# Tuning a minibinder against a Xaviernesmea rhizosphaerae recombinase

The target is a recombinase from Xaviernesmea rhizosphaerae, possibly a single domain of it.

Target sequence: MNRPVLFSPEAITDLSDFLDYLVPLAGEAIARRTVDRLINHCRESSLFPERGQAYDDIRPGLRIVGYRRRASIAFVVMTDRIMILRIFIGGRQIRLDGL

Starting binder: EPVPTVAELQEIAREAGRRFEPLSPDGLHHRVELPSGTPVEIKGEPPEEVLRAGLSPGEMRAVEREIAEETMRIIRRLLEHYQPPR

Predicted starting complex, target first:
Amino acid sequence: MNRPVLFSPEAITDLSDFLDYLVPLAGEAIARRTVDRLINHCRESSLFPERGQAYDDIRPGLRIVGYRRRASIAFVVMTDRIMILRIFIGGRQIRLDGL
Amino acid sequence: EPVPTVAELQEIAREAGRRFEPLSPDGLHHRVELPSGTPVEIKGEPPEEVLRAGLSPGEMRAVEREIAEETMRIIRRLLEHYQPPR
């Protein structure tokens, strides 16, 4: 169960956009810590992949898990890795197409 | 938006005080420090529907090249974003 956790380029863009959103609201230091906590939560998903809602009919291994009612994390569990596909920040509609 | 080279990304990372390491020759896999200082591995992959579309090897290489180019653009924006205070 010690699969490396990798981020898609799209998930990185989602995180960058979240940071941009947070900086004017909370200041740079709090925004960076908040994004860092979200990243650490994504890594913890490799330990407990069963906690997410399964969407295997869309893509084998696809799971969506919530983070503190603030974000939804779409990831896929593979034999050798976990791939974070998208991070949908709270209030946004989750789009499953293209996953 | 022009596609950055690995050398350009390495220079941008160096100027920002962040680590950047290409992990594959195809431009799809990299290790990068986020603005928080946290290292992550970034991997570009075609969407599942593209993988199932039965593309020829040449068509798949073209898709992967496009993904690699966009990945490199995203990394440049990440490295330029919210640099640490001097």

All structures and changes in binding described here are computational predictions, and none has been confirmed by measurement.

## Round 1

The starting binder, our first template, gets E to M at position 41 and I to V at position 42, in its third strand. E41 rests on target L6 and pairs backbones with target F7, while I42 contacts target P9 and I12.

Computed binding goes down sharply, and the variant cannot be placed reliably. The strand pairing may be disturbed, but neither substitution is isolated.

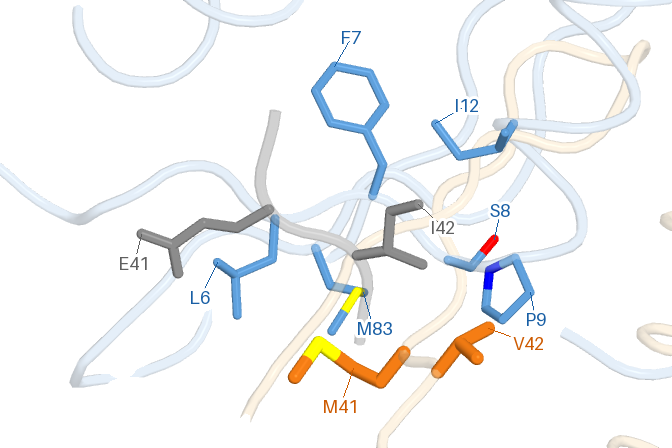
E to M at position 41 and I to V at position 42, overlaid on the template pose near target L6, F7, P9 and I12, with old side chains gray, new ones orange and target residues blue. Only one of the repeated predictions is pictured each time, with dashes for its possible hydrogen bonds; a bond that most other predictions lack is treated as absent in the text.

## Round 2

Next come E to L at position 41 and P to L at position 47. E41 lies against target L6, and loop residue P47 grazes target G98.

The pair is predicted to diminish binding greatly, leaving no dependable model of the complex. Both hydrophobic replacements of E41 accompany losses, so the glutamate may matter, though neither comes alone.

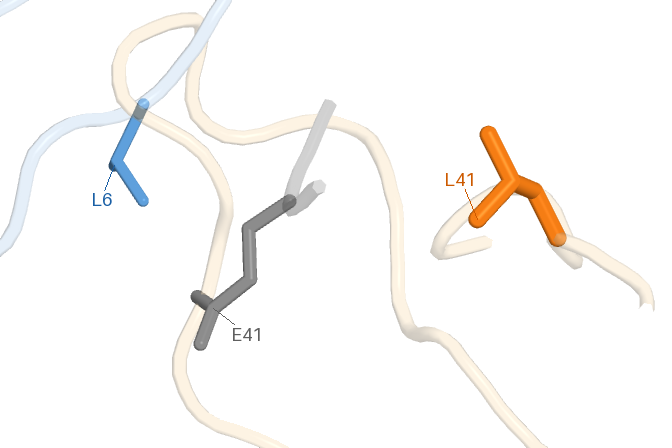
E to L at position 41, overlaid on the template pose beside target L6.

## Round 3

This round combines H to S at position 29, P to G at position 47 and I to Q at position 74. H29 and P47 brush target L6 and G98 respectively. I74, in the third helix, sits against target P9 and I12.

The variant is expected to be a much weaker binder, with uncertain placement. Polar glutamine on that nonpolar patch is one plausible cause.

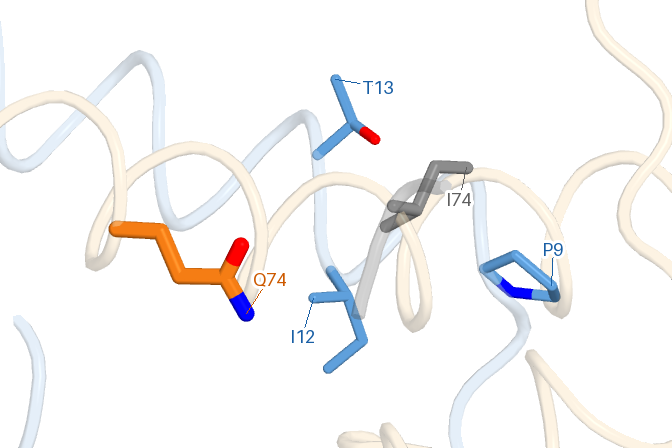
I to Q at position 74, overlaid on the template pose near target P9, I12 and T13.

## Round 4

The substitutions are L to I at position 34 and P to R at position 39, both in strands. L34 contacts target I39, and the P39 backbone hydrogen bonds to target R43.

This is a far poorer predicted binder, without a trustworthy pose. Arginine might repel target R43, or the branched isoleucine might fit badly.

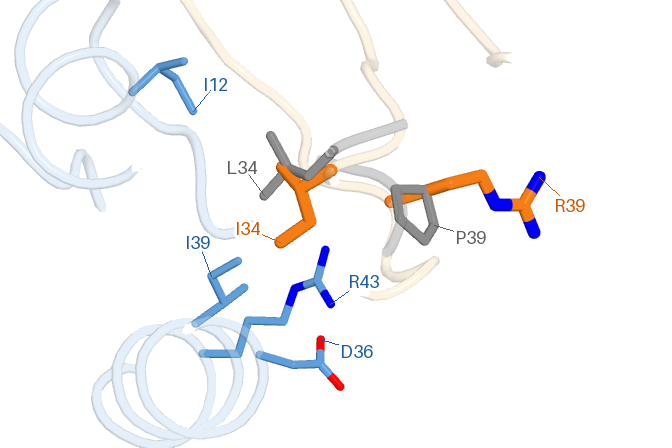
L to I at position 34 and P to R at position 39, overlaid on the template pose near target I39 and R43.

## Round 5

P to E at position 35 accompanies R to K at position 52. Loop residue P35 touches target L19, and its backbone hydrogen bonds to target R32. R52, in the second helix, has no lasting contact.

Computed binding goes down steeply, and no clear pose emerges. Losing proline may loosen the loop.

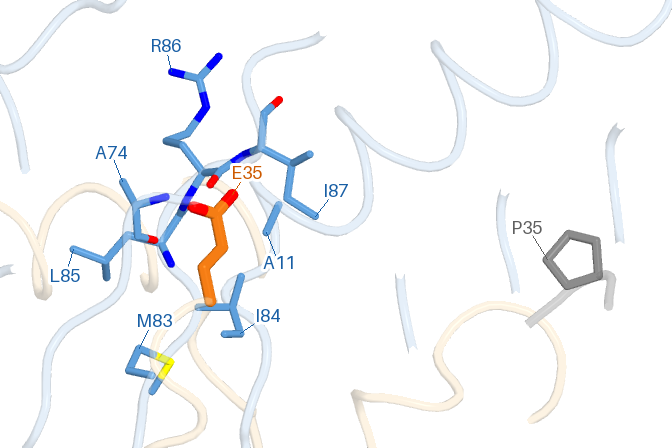
P to E at position 35, overlaid on the template pose, with target A11, A74 and M83 through I87.

## Round 6

Here we have E to M at position 49, R to K at position 52 and L to D at position 78. The first two have no regular target partner, while L78, in the third helix, just reaches target I12.

A much weaker binder is expected, and its placement is unresolved. A charge beside nonpolar target I12 could be costly, since burying aspartate strips away its water.

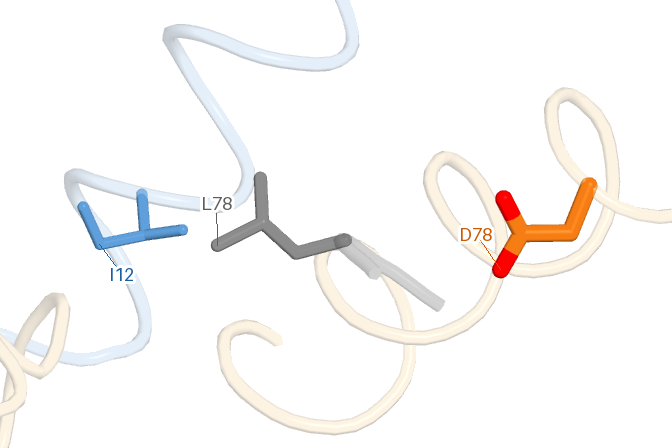
L to D at position 78, overlaid on the template pose beside target I12.

## Round 7

The template receives K to V at position 43 and T to Y at position 71. K43 contacts target L6 and M83, pairs backbones with target F7 and sits near the similarly charged target R81. T71, in the third helix, rests on target P9.

Together they are predicted to diminish binding severely, with no reliable pose. Tyrosine may be too bulky against target P9, though the two effects cannot be separated.

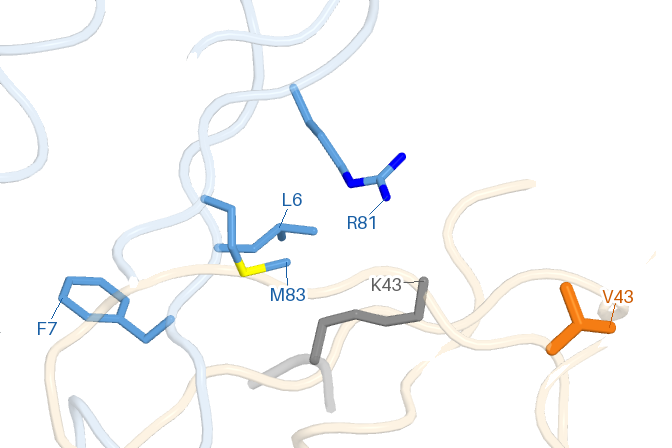
K to V at position 43, overlaid on the template pose near target L6, F7, R81 and M83.

## Round 8

This round makes K to E at position 43, E to D at position 45 and E to N at position 48. K43 lies on target L6 and M83. E45 touches target M83 and forms a salt bridge with target R81, and E48 skims target R59, P60 and L99.

Computed binding goes far down, and the complex is poorly defined. The shorter aspartate might miss the salt bridge, among other possibilities.

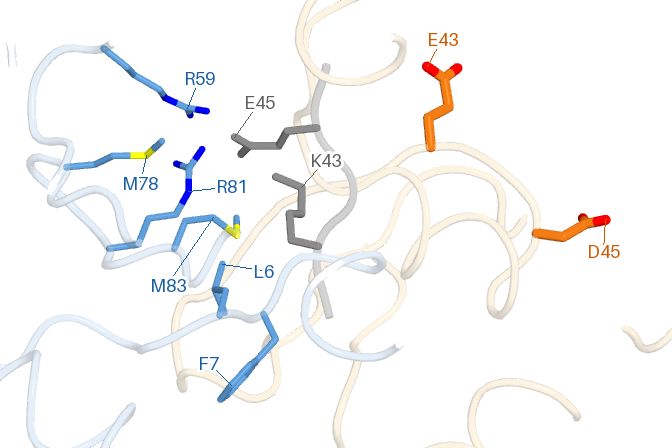
K to E at position 43 and E to D at position 45, overlaid on the template pose near target L6, R59, R81 and M83.

## Round 9

The sole substitution is E to R at position 15, a first-helix site without persistent target contact.

Predicted binding is essentially unchanged. R15 also stays clear of the target, which probably explains why the charge reversal is tolerated.

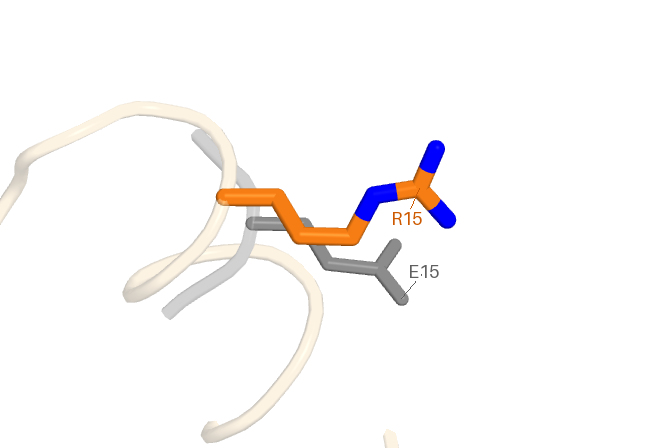
E to R at position 15, with no target residue near enough to draw.

## Round 10

H to A at position 29 joins T to Y at position 71 and Y to M at position 82. H29 grazes target L6, and T71 contacts target P9. Y82 lies against target L19, D20 and V23, hydrogen bonding to that aspartate.

The result is a much poorer predicted binder with no settled pose. Methionine cannot supply the hydroxyl of Y82, and Y71 is again a suspect.

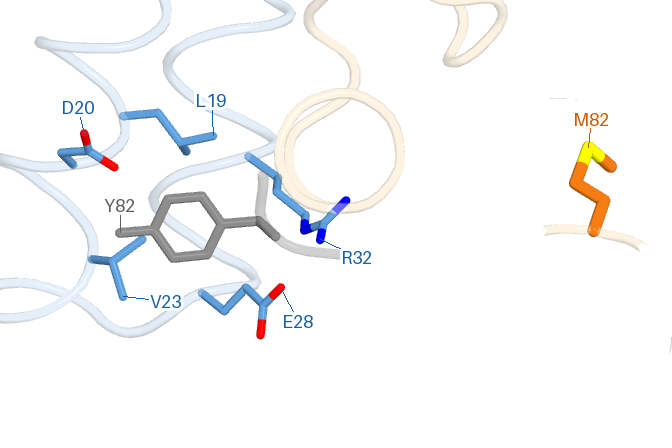
Y to M at position 82, overlaid on the template pose near target L19, D20 and V23.

## Round 11

The variant carries K to F at position 43, E to M at position 48 and T to M at position 71. K43 meets target L6 and M83, E48 brushes the target loop around R59, and T71 meets target P9.

These are predicted to diminish binding heavily, and no credible pose remains. Crowding at position 43 or 71 is a reasonable guess.

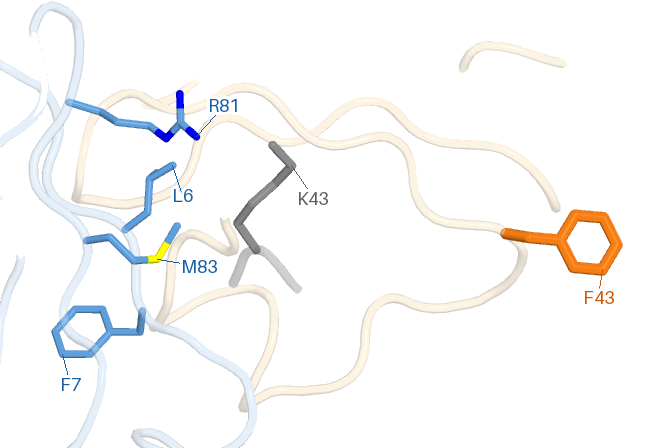
K to F at position 43, overlaid on the template pose near target L6, F7, R81 and M83.

## Round 12

L to V at position 78 shortens a side chain that only grazes target I12.

Computed binding goes up, and this becomes the template. V78 lightly touches target I12 and S16. Binder L34 gains target I12 and binder S36 gains target V35, while binder I74 loses target I12. Valine's own contacts explain little, so the binder may be settling differently.

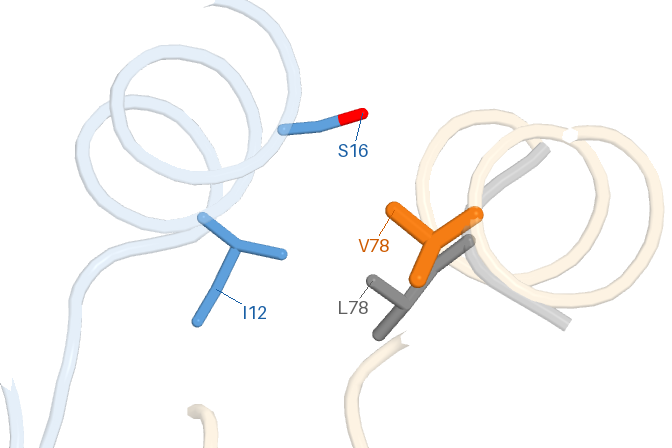
L to V at position 78, beside target I12 and S16.

## Round 13

E to D at position 48 is paired with Y to N at position 82. In this template, E48 forms a salt bridge with target R59, and Y82 contacts target L19 and hydrogen bonds to target D20.

The variant is expected to be a far weaker binder and lacks a convincing pose. Both shorter side chains may fall short of their partners.

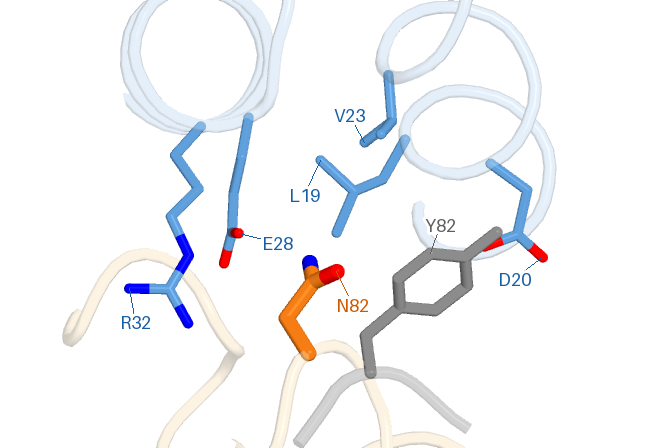
Y to N at position 82, with target L19, D20 and V23.

## Round 14

The substitutions are L to R at position 51, V to F at position 78 and Q to L at position 83. L51 and Q83 have no stable contacts, and V78 skims target I12 and S16.

The combination is predicted to boost binding, and all three carry forward. F78 nestles against target I12, L15 and L19, the L83 backbone hydrogen bonds to target R32, and R51 sits near the like charge of target R59. Binder I74 regains target I12, and binder R77 gains target S16 and a salt bridge to target D17. Binder L34 loses target I12, and binder P35 loses its bond to target R32.

Phenylalanine filling a nonpolar patch is an appealing explanation, although it is not tested alone.

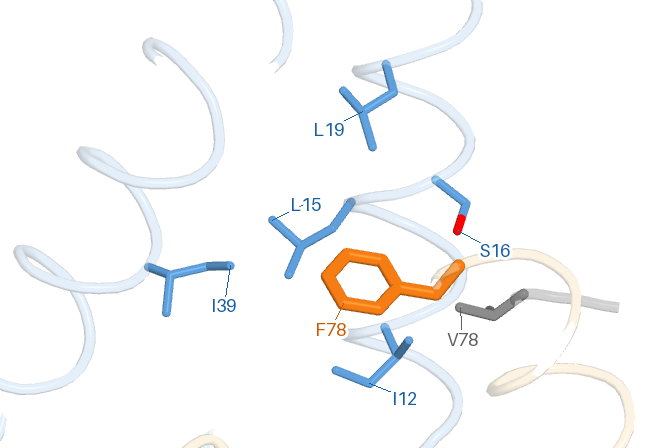
V to F at position 78, with target I12, L15, S16 and L19.

## Round 15

E to L at position 80 alters a third-helix residue with no sustained target contact.

Computed binding holds level, so the template keeps E80. Leucine finds no partner either, suggesting that hydrophobicity adds little away from the interface.

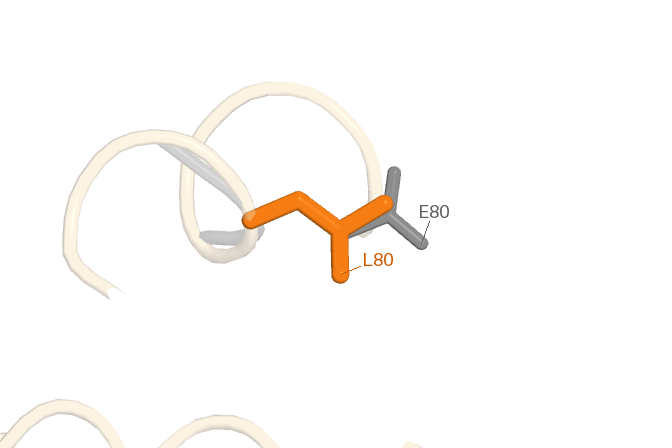
E to L at position 80, with no target residue in drawing range.

## Round 16

R to A at position 18 comes with K to V at position 43. Loop residue R18 forms a salt bridge with target D36. K43 lies on target L6 and M83, near target R81.

This is a better predicted binder and becomes the template. A18 has no lasting contact, while V43 keeps the packing and the backbone bond to target F7. Binder S36 and T38 gain hydrogen bonds to target D36 as binder Y82 loses one, and binder V40 replaces L34 against target I39.

Valine suits strands and removes a likely repulsion, while alanine may free target D36 for other partners. Either could contribute. In hindsight, Y71 looks the likelier culprit in round 7, although the template differs.

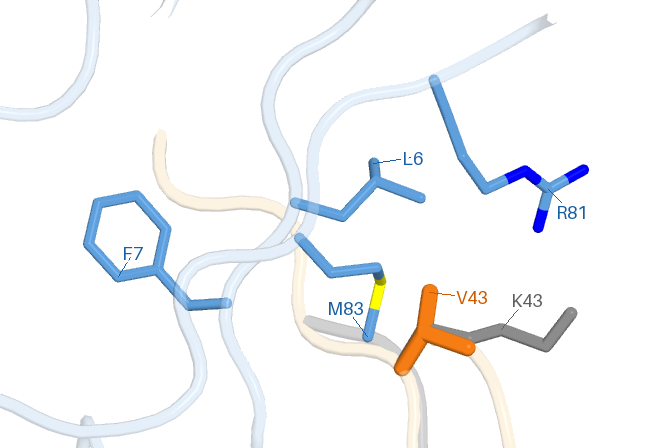
K to V at position 43, with target L6, F7, R81 and M83.

## Round 17

The third strand gets V to I at position 40 and I to V at position 42. V40 contacts target F7 and I39, and I42 contacts target P9 and I12.

Predicted binding stays about the same, and the template stands. Both residues keep their partners, so small aliphatic swaps seem tolerable here. That shifts suspicion in round 1 toward M41.

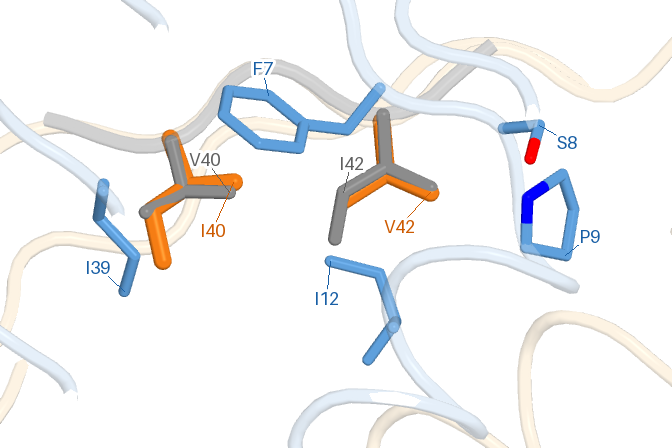
V to I at position 40 and I to V at position 42, with target F7, P9, I12 and I39.

## Round 18

V to I at position 43 enlarges the residue lying on target L6 and M83.

No real change in binding is computed, and V43 stays. I43 preserves those contacts and the bond to target F7, and binder E45 picks up target M83. Either beta-branched residue apparently suffices.

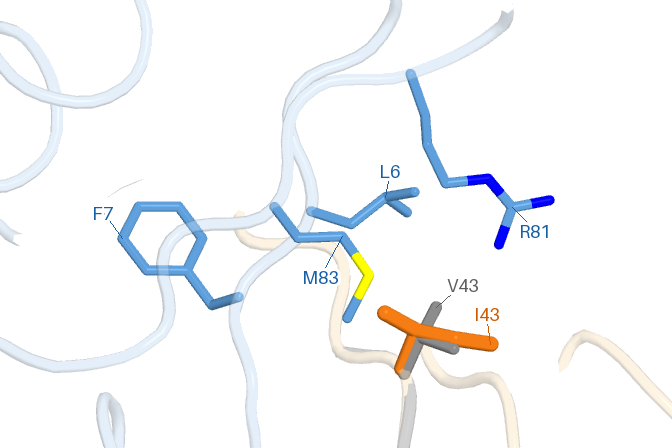
V to I at position 43, with target L6, F7, R81 and M83.

## Round 19

This round makes I to P at position 42, V to F at position 43 and R to Y at position 77. I42 contacts target P9 and I12, and V43 contacts target L6 and M83. R77 touches target S16 and forms salt bridges with target D17 and D20.

Computed binding goes down drastically, with no dependable pose. Proline could distort the strand, phenylalanine could crowd it, and tyrosine cannot form those salt bridges.

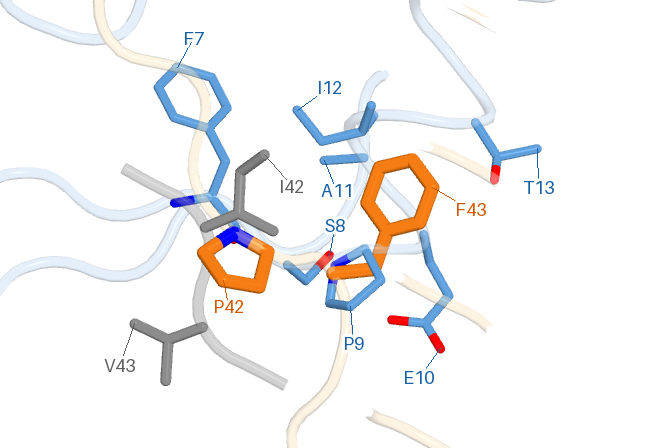
I to P at position 42 and V to F at position 43, overlaid on the template pose near target F7, P9 and I12.

## What the predictions favor

The best design is the round 16 template, a far better predicted binder than the start. It carries A18, V43, R51, F78 and L83.

Final sequence: EPVPTVAELQEIAREAGARFEPLSPDGLHHRVELPSGTPVEIVGEPPEEVRRAGLSPGEMRAVEREIAEETMRIIRRFLEHYLPPR

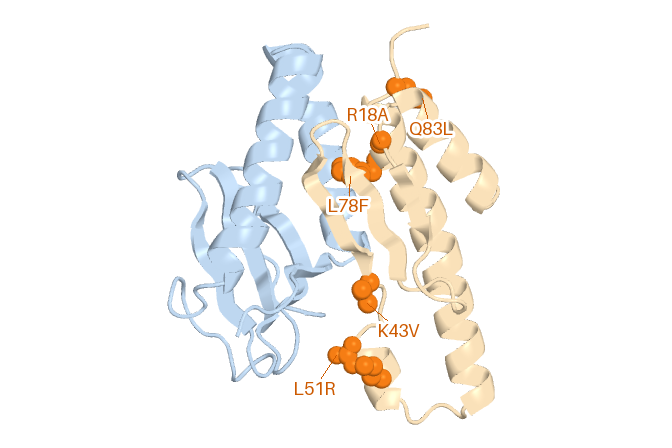
The final complex, with the target pale blue, the binder pale orange and side chains that differ from the start as orange spheres.

The predictions favor a binder strand whose positions 41 and 43 pair backbones with target F7. Valine or isoleucine suits positions 40, 42 and 43, covering target L6, F7, P9, I12, I39 and M83, and E41 seems worth keeping. The small hydroxyl side chains of binder S36 and T38 hydrogen bond to target D36.

On the binder's third helix, they favor a compact T71 against target P9, a nonpolar I74 against target P9 and I12, and F78 over target I12, L15 and L19. Positively charged R77 complements target D17 and D20, while binder H81, Y82 and L83 engage target R32.

Things to avoid include bulk at position 71, a polar residue at 74, an acid at 78, proline at 42, phenylalanine at 43 and replacement of P35 or Y82. Each appears only alongside other substitutions in large predicted losses, so these cautions remain inferences.